# Side-chain chemistry at an antibody interface with plastocyanin

A surface that mixes carboxylates with exposed hydrocarbon poses a chemical problem: a binder must cover the nonpolar groups without stripping water from charges it cannot partner. The site examined here, on the copper protein plastocyanin from Hyphomicrobiales, was of this kind. It consisted mostly of loops, in which aspartates and histidines lay among aliphatic residues and prolines.

Target sequence: MTGALLVTGVQATGHLVSQKGRAFQPGSLTIQRGETVVIVNDDSDLLHHLYVESEAFSYDSGDQVPGSRTAVTFPQTGMFQVLCGIHPKMKLNVRVN

Starting antibody Fv: VH: QVQLQESGPGLVKPSETLSLTCTVSGFSESGYSDHWVRQAPGKGLEWLGVIYSSGYTAYNTPFTSRLTISVDTSKNQFSLKLSSVTAADTAVYYCARSSFNSDTHWGQGTLVTVSS VL: EIVLTQSPDFQSVTPKEKVTITCRASQSVERMLHWYQQKPDQSPKLLIKHASTLASGIPSRFSGSGSGTDFTLTINSLEAEDAATYYCQQTVTVPATFGQGTKLEIK

This is the structural model for those sequences.
């Protein structure tokens, strides 16, 4: 009847965002409350500096060296901007349901 | 109050390795970076390299084959080794510690002379 | 590699005058441009961080402006103790780079 479940080999994939070309890729995403986004600095010679400032919570990564991975957990629902303190045009829009 | 102090031999023979240590006191932040900068007599400042508290290192391009920066967190120290020195490596060597949200702190500098 | 070019290389100045030093970057450094003062036989001293923010303990006669590629350090009403060499530094890349320096003398 249902004996052969296809296991697709799905690891729980986190939400991965790249910092490359002084931009977040993707530039927006939607997640559930309490989920984590992992941001990777894929710019080989640039520092980045990730931060979030809002009434609900704040986060500051310090310097993000090339190749670093930064995990940000979003504890509340809403719309948030993830910004770079070095490159002010870099914005990631995160909707948290 | 934050203090940095360089230490090591002031005279190094050509072809040998220049070795310096910077001792840091009074610094309480995490997420910092440790830098070496030098200044040849009568010349400008030259950035040599960095080690972050995470262990990440980067070196200025002319030094990538000769320079090693390391850290000893148990002693609040970071170190420079520059191999195969010549007279062109004669300079005052400075150590410095930075973080994004605070001022950079500098050591007093130490003169290293490369001479037979 | 980001090259920082300062102007002038040297300036002889009179006390109480306004002094302007410029730093031009070969590509954008955003606001990650810092100014240092260095007196003979001393370590560099941070004056301005992030283009325009005074470092702790720096007199208000020092100011900085600019973003992107063009930056200015201004000394309002120069004092004799301001005779020194001034350097700009960028920290948008790793490693950082310095400008070649600007020497100010009092005359």
């Amino acid at each position: 009847m249902t004996g052969a479940l296809l296991v697709t080999g799905v690891q729980a994939t986190g939400h991965l965002v790249s910092q490359k070309g002084r931009a977040f890729q993707p530039g927006s995403l939607t997640i559930q409350r309490g989920e984590t986004v992992v941001i990777v600095n894929d710019d080989s010679d640039l520092l980045h500096h990730l931060y979030v400032e809002s009434e609900a919570f704040s986060y500051d990564s310090g310097d993000q060296v090339p190749g670093s991975r930064t995990a940000v957990t979003f504890p509340q629902t809403g719309m948030f901007q993830v910004l770079c303190g070095i490159h002010p045009k870099m914005k990631l829009n995160v909707r948290v349901n | 109050q934050v203090q940095l102090q360089e230490s090591g031999p002031g005279l190094v023979k050509p072809s040998e390795t220049l070795s310096l240590t910077c001792t840091v006191s009074g610094f309480s932040e995490s997420g910092y970076s440790d830098h070496w900068v030098r200044q040849a007599p009568g010349k400008g400042l030259e950035w040599l390299g960095v080690i972050y508290s995470s262990g990440y290192t980067a070196y200025n391009t002319p030094f990538t084959s000769r320079l090693t920066i390391s850290v000893d967190t148990s002693k609040n120290q970071f170190s420079l080794k520059l191999s195969s020195v010549t007279a062109a490596d004669t300079a005052v060597y400075y150590c410095a510690r930075s973080s994004f949200n605070s001022d950079t702190h500098w050591g007093q500098g130490t003169l290293v002379t490369v001479s037979s | 590699e980001i090259v920082l070019t300062q102007s002038p290389d040297f300036q002889s100045v009179t006390p109480k005058e306004k002094v302007t030093i410029t730093c031009r970057a070969s590509q954008s450094v955003e606001r990650m441009l810092h100014w240092y003062q260095q007196k003979p036989d001393q370590s560099p001293k941070l004056l301005i961080k992030h283009a325009s923010t005074l470092a702790s303990g720096i007199p208000s006669r020092f100011s900085g402006s600019g973003s992107g590629t063009d930056f200015t350090l201004t000394i309002n009403s120069l004092e004799a103790e301001d005779a020194a060499t001034y350097y700009c530094q960028q920290t948008v890349t790793v490693p950082a780079t310095f400008g070649q320096g600007t020497k100010l003398e009092i005359k």

All structures and binding changes were computed, not measured in the laboratory. The prefixes H: and L: mark the binder's heavy and light chains, each numbered sequentially, and unprefixed residues belong to the target. Each variant was made from, and compared with, the best design so far, termed the parent sequence.

## The heavy-chain rings and light-chain loops

The paired replacement H:Y56→I/L:V92→T was predicted to make the binder inferior to the parent sequence. In the parent, H:Y56 in CDR-H2 rested on V65 and P66, while L:V92 in CDR-L3 shared a backbone hydrogen bond with L47. The variant could not be placed reliably on the target. Losing the broad ring or adding a hydroxyl may have been responsible, but the effects were not separated.

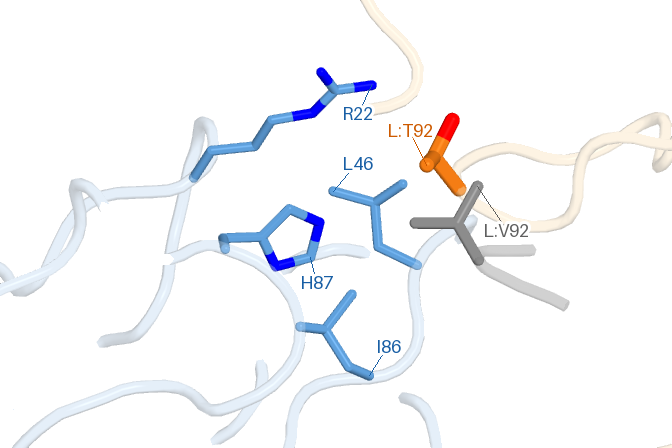
L:V92→T near R22, L46, I86 and H87, with the old side chain gray, the new one orange and target residues blue. The close-ups each come from a single predicted structure, whose polar contacts are dashed; a bond that most other predictions lack is treated as absent in the text.

H:F100→Y brought a large predicted impairment. The phenylalanine, in CDR-H3, had lain against H49, whereas the tyrosine variant had no dependable binding geometry. Since the residues differ only by a hydroxyl, the site probably lacked either room or a hydrogen-bond partner for that group.

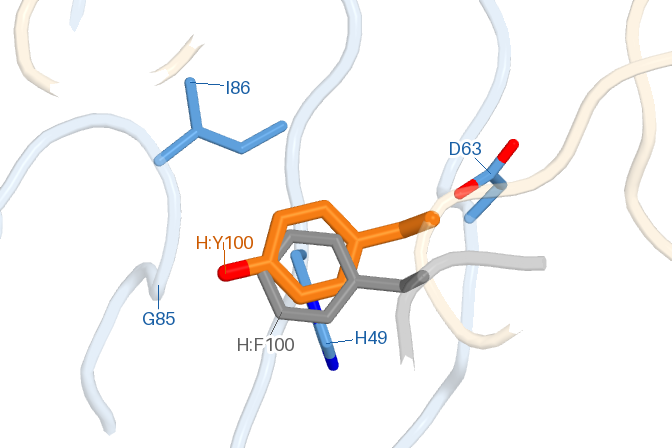
H:F100→Y with H49, D63, G85 and I86.

The L:E30→D variant was modelled to engage the target far less strongly than the parent did. The CDR-L1 glutamate had contacted I86 and H87, and no trustworthy arrangement emerged with aspartate. The replacement kept the charge but removed a methylene, suggesting that reach mattered.

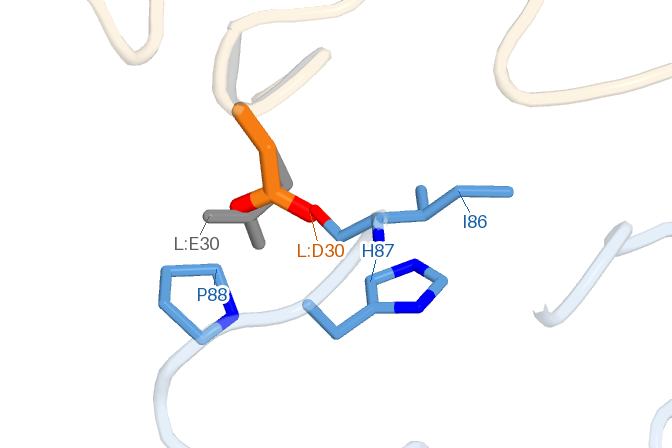
L:E30→D laid onto the parent's pose, beside I86, H87 and P88.

Against the parent sequence, L:E30→K lost heavily on predicted affinity. Lysine was long enough in principle to reach I86 and H87, but the complex was again too uncertain to interpret. Taken with the aspartate result, this implied a need for both glutamate's length and its terminal chemistry.

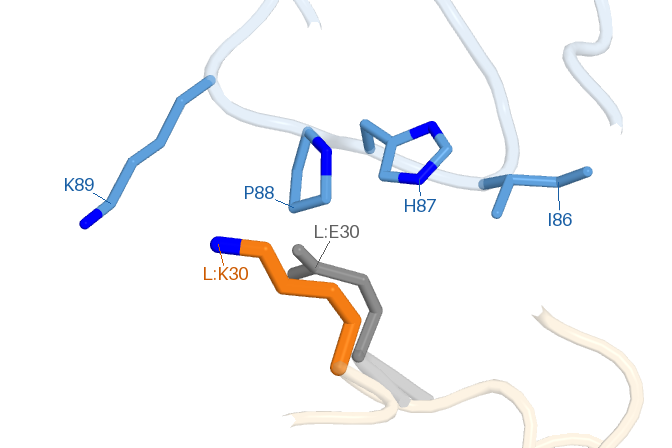
L:E30→K laid onto the parent's pose, beside I86, H87, P88 and K89.

When H:F100→N was set against the parent, its computed binding was far inferior. A small polar amide replaced the ring that had met H49, and the binder's position became uncertain. The loss of nonpolar surface was a plausible cause.

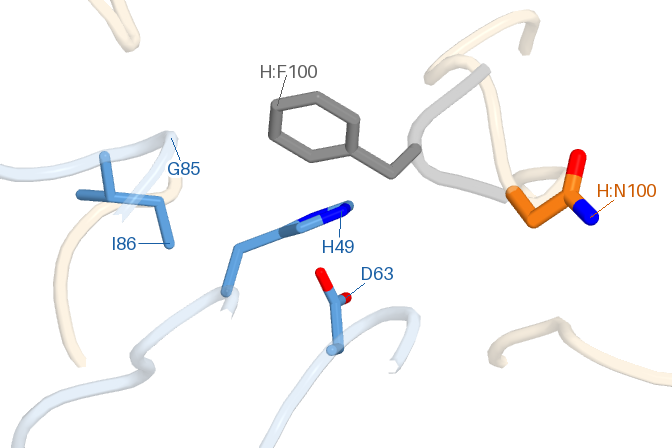
H:F100→N superimposed on the parent's pose, with H49, D63, G85 and I86.

## The loops facing D60, H87 and D45

H:N101→Y was predicted to make the binder superior to the parent sequence. The CDR-H3 asparagine had only grazed D60, on a target strand, whereas tyrosine lay against it and formed a hydrogen bond. The longer, rigid side chain presumably brought a donor within reach of the carboxylate. Elsewhere, H:F100 gained contact with G85, and L:E30 lost its contact with I86. The replacement was carried forward.

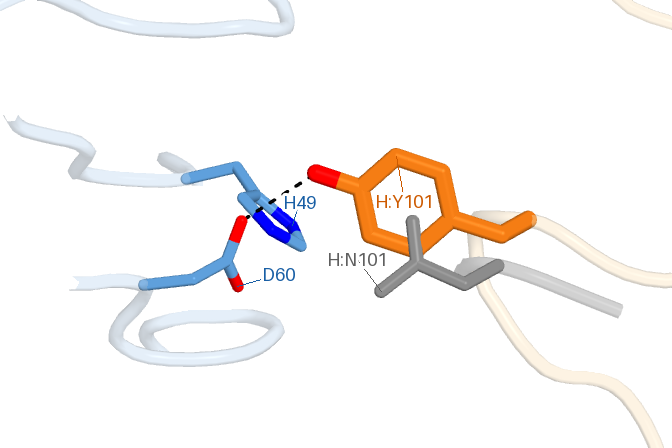
H:N101→Y with H49 and D60.

For H:S30→T/L:E30→D, the computed outcome was a severe impairment. Neither serine nor threonine at the CDR-H1 position held a steady target contact. L:D30 traded glutamate's packing against H87 for a hydrogen bond to it and a salt bridge with R22, while H:F100 lost contact with I86. The earlier result for aspartate alone made it the likelier cause, despite these attractive-looking polar bonds.

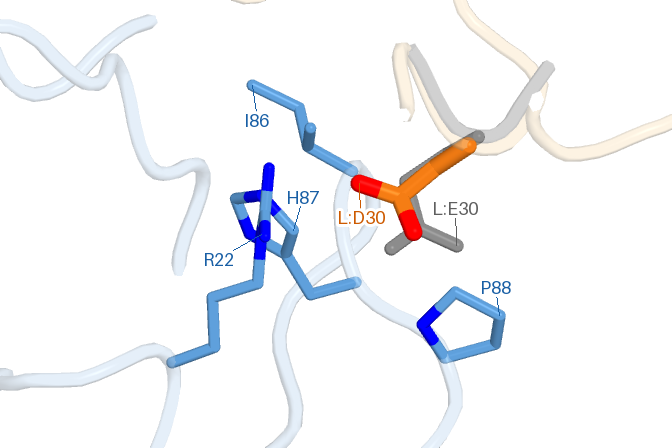
L:E30→D with R22, I86, H87 and P88.

The L:P95→H/L:A96→S variant was expected to engage the target more strongly than the parent did. Neither original CDR-L3 residue had touched the target consistently. L:H95 now formed a hydrogen bond to D45, L:S96 remained without a steady partner, and H:Y52 in CDR-H2 gained contact with L47. The new bond may have helped, as may a change in the loop on removing proline, but neither replacement could be credited alone. Both entered the parent sequence.

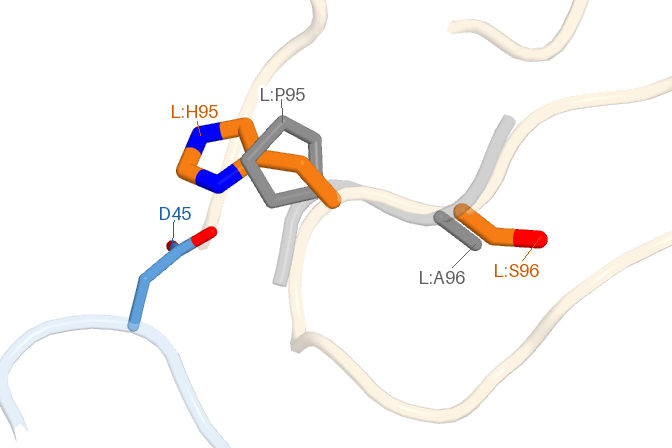
L:P95→H/L:A96→S with D45.

H:Y56→R/H:Y101→K lost to the parent by a wide margin on predicted affinity. Arginine kept the contact with V65 but not P66. Lysine still lay against D60, with a salt bridge replacing tyrosine's hydrogen bond, and the bond from L:H95 to D45 disappeared. Although the site was acidic, flexible cations apparently could not stand in for this pair of rings.

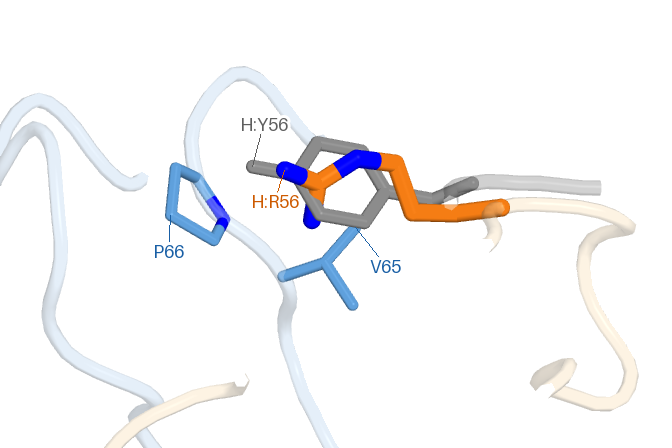
H:Y56→R with V65 and P66.

Compared with the parent, L:T91→S was indistinguishable in computed binding and was not retained. Threonine and serine alike only brushed L47 from CDR-L3, so the deleted methyl group probably contributed little.

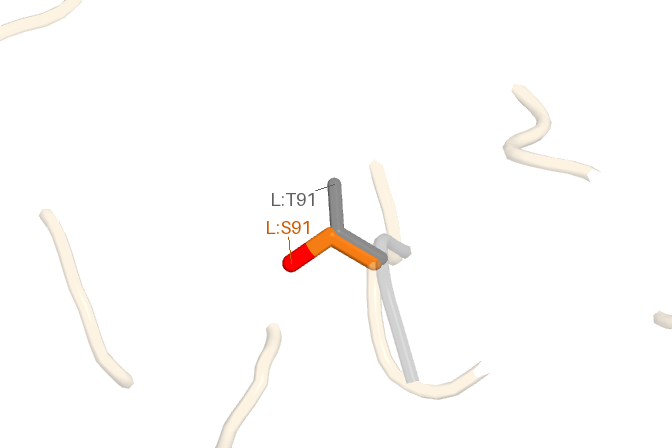
L:T91→S, with no target residue close enough to be drawn.

H:F100→M/H:Y101→L was predicted to leave the binder far inferior to the parent. Methionine touched H49 and D60 but gave up phenylalanine's contacts with G85 and I86. Leucine, which has no side-chain donor, lost tyrosine's hold on D60 entirely. A new contact between H:Y52 and D63 did not appear to compensate, and hydrophobicity alone seemed insufficient for this part of CDR-H3.

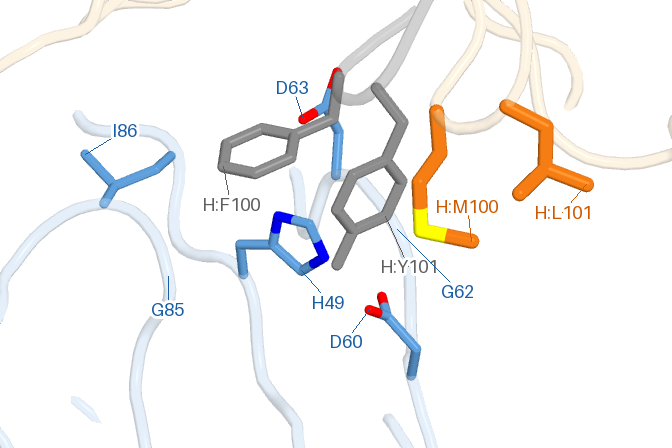
H:F100→M/H:Y101→L with H49, D60, G62, D63, G85 and I86.

L:H95→N made no appreciable difference to predicted binding, and histidine was kept. Asparagine had no steady target contact, so the hydrogen bond to D45 was lost, along with the packing of H:Y52 against L47 and L:T93 against D45. These losses did not explain the level outcome. The earlier gain may have owed more to removing proline, or to L:S96, than to histidine's bond.

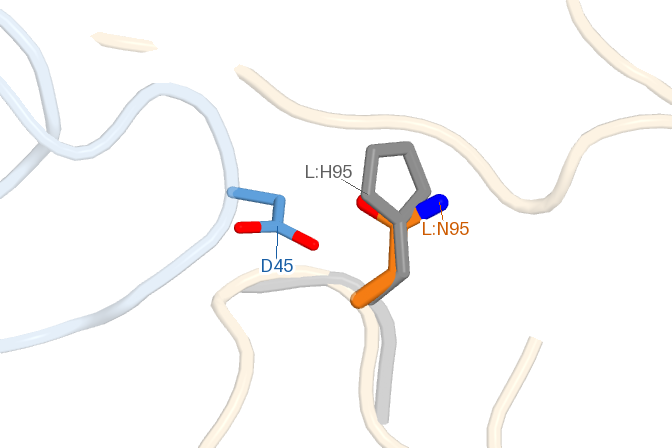
L:H95→N with D45.

The H:F100→L variant was modelled to engage the target less strongly than the parent did. Where phenylalanine had covered H49, G85 and I86, leucine merely skimmed H49, D60 and G62, although H:Y52 gained contact with D63. A branched aliphatic group probably could not span the patch as a flat ring did.

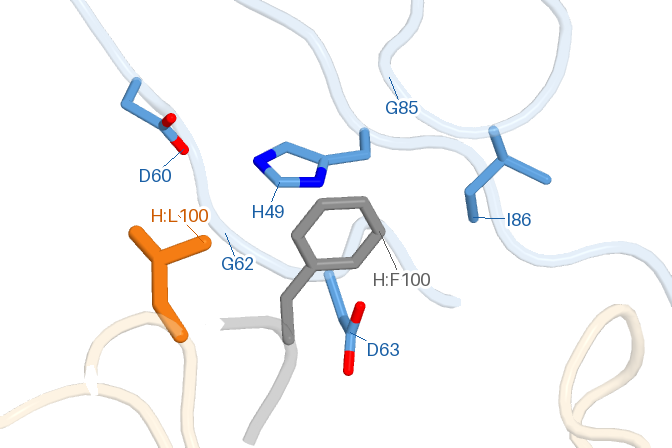
H:F100→L with H49, D60, G62, D63, G85 and I86.

## The G62–V65 loop and its surroundings

Against the parent sequence, H:G31→D won on predicted affinity. The CDR-H1 glycine had made no lasting contact, whereas aspartate rested against G62 and hydrogen-bonded to the backbone of D63. This also brought it near the negative charge of D63, but the new contacts seemingly outweighed the repulsion. The replacement was carried forward.

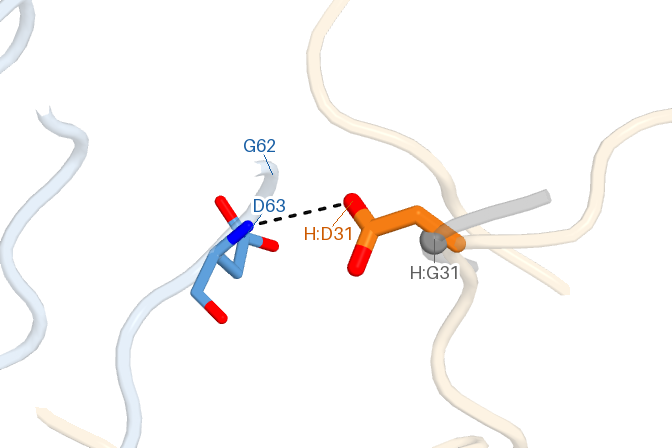
H:G31→D with G62 and D63.

When H:S54→N was compared with the new parent, its computed binding was about the same, and serine stayed. Both residues made only glancing contact with V65 from CDR-H2, consistent with a peripheral position where one small polar group served as well as another.

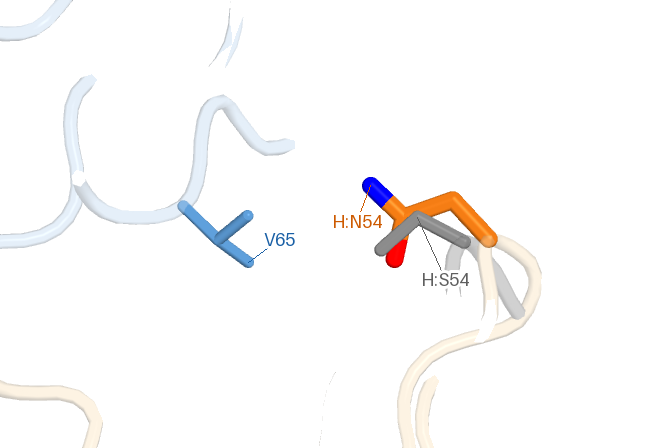
H:S54→N with V65.

H:D31→L was expected to make the binder inferior to the parent sequence. Leucine removed the like-charge pairing with D63, but it also forfeited the backbone hydrogen bond and only brushed S61 and G62. Elsewhere, H:Y101 gained contact with H49 and H:F100 lost contact with I86. Aspartate's advantage over both glycine and leucine pointed to hydrogen bonding rather than bulk.

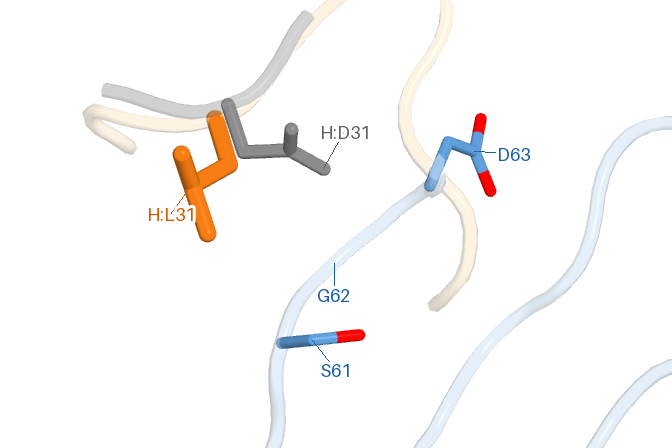
H:D31→L with S61, G62 and D63.

H:F100→D produced a large computed impairment. The ring had packed against H49, G85 and I86, and the variant yielded no reliable placement. As with asparagine, nonpolar surface was lost, and a carboxylate near D60 and D63 may have added repulsion.

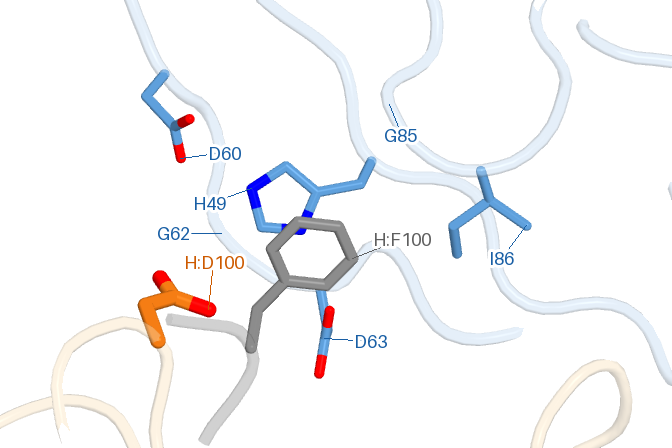
H:F100→D laid onto the parent's pose, with H49, D60, G62, D63, G85 and I86.

The L:T91→S variant, now made in the parent carrying H:D31, was predicted to engage the target about as strongly as that parent did. Contact with L47 was marginal before and after, again suggesting little role for the methyl group. Threonine was kept.

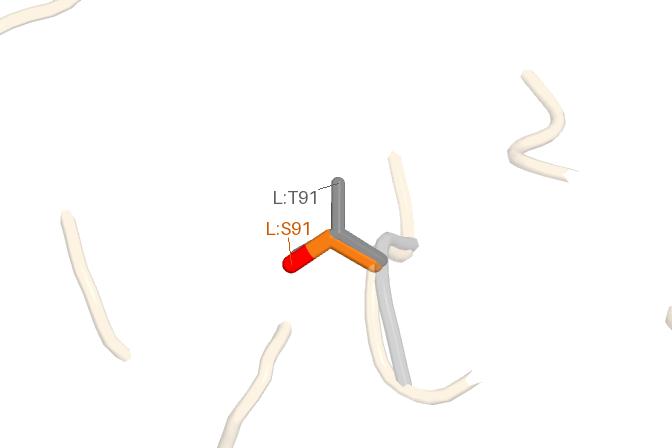
L:T91→S, with no target residue near enough to appear.

## The assembled interface

The best design carried H:G31→D/H:N101→Y/L:P95→H/L:A96→S. Its predicted binding was far better than that of the starting Fv, and its interface was modelled with confidence.

Final sequence: VH: QVQLQESGPGLVKPSETLSLTCTVSGFSESDYSDHWVRQAPGKGLEWLGVIYSSGYTAYNTPFTSRLTISVDTSKNQFSLKLSSVTAADTAVYYCARSSFYSDTHWGQGTLVTVSS VL: EIVLTQSPDFQSVTPKEKVTITCRASQSVERMLHWYQQKPDQSPKLLIKHASTLASGIPSRFSGSGSGTDFTLTINSLEAEDAATYYCQQTVTVHSTFGQGTKLEIK

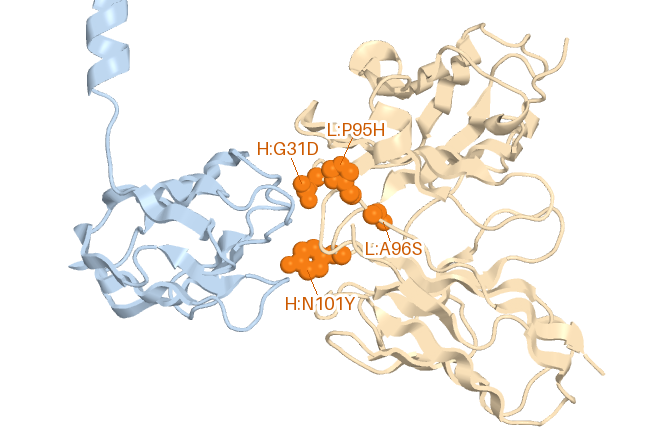
The whole final complex, with the target pale blue, the binder pale orange and side chains that differ from the start as orange spheres.

The predictions favored a binder with aromatic residues in CDR-H3: an unsubstituted phenyl ring at H:F100, over H49, G85 and I86, and a hydrogen-bonding ring at H:Y101, against D60. They also favored glutamate at L:E30, beside H87, and a short acceptor at H:D31 for the backbone of D63. In CDR-L3, L:H95 with L:S96 was preferred to proline with alanine, although asparagine served about as well as histidine.

The modelled interface further rested on H:Y52 and H:Y56 across the nonpolar L47, V65 and P66 surface, on L:M32 against I86, and on backbone bonds from L:V92 to L47 and L:V94 to D45. None of these binder residues was varied alone, so their requirements remained less certain. L:T91 and H:S54 tolerated conservative replacements without benefit.

The predictions disfavored polar, hydroxylated or aliphatic substitutes for H:F100, shortening or charge reversal at L:E30, leucine in place of H:D31, and the joint exchange of H:Y56 and H:Y101 for cations. On this acidic site, shape and well-placed hydrogen bonds appeared to be better guides to predicted affinity than opposite charge alone.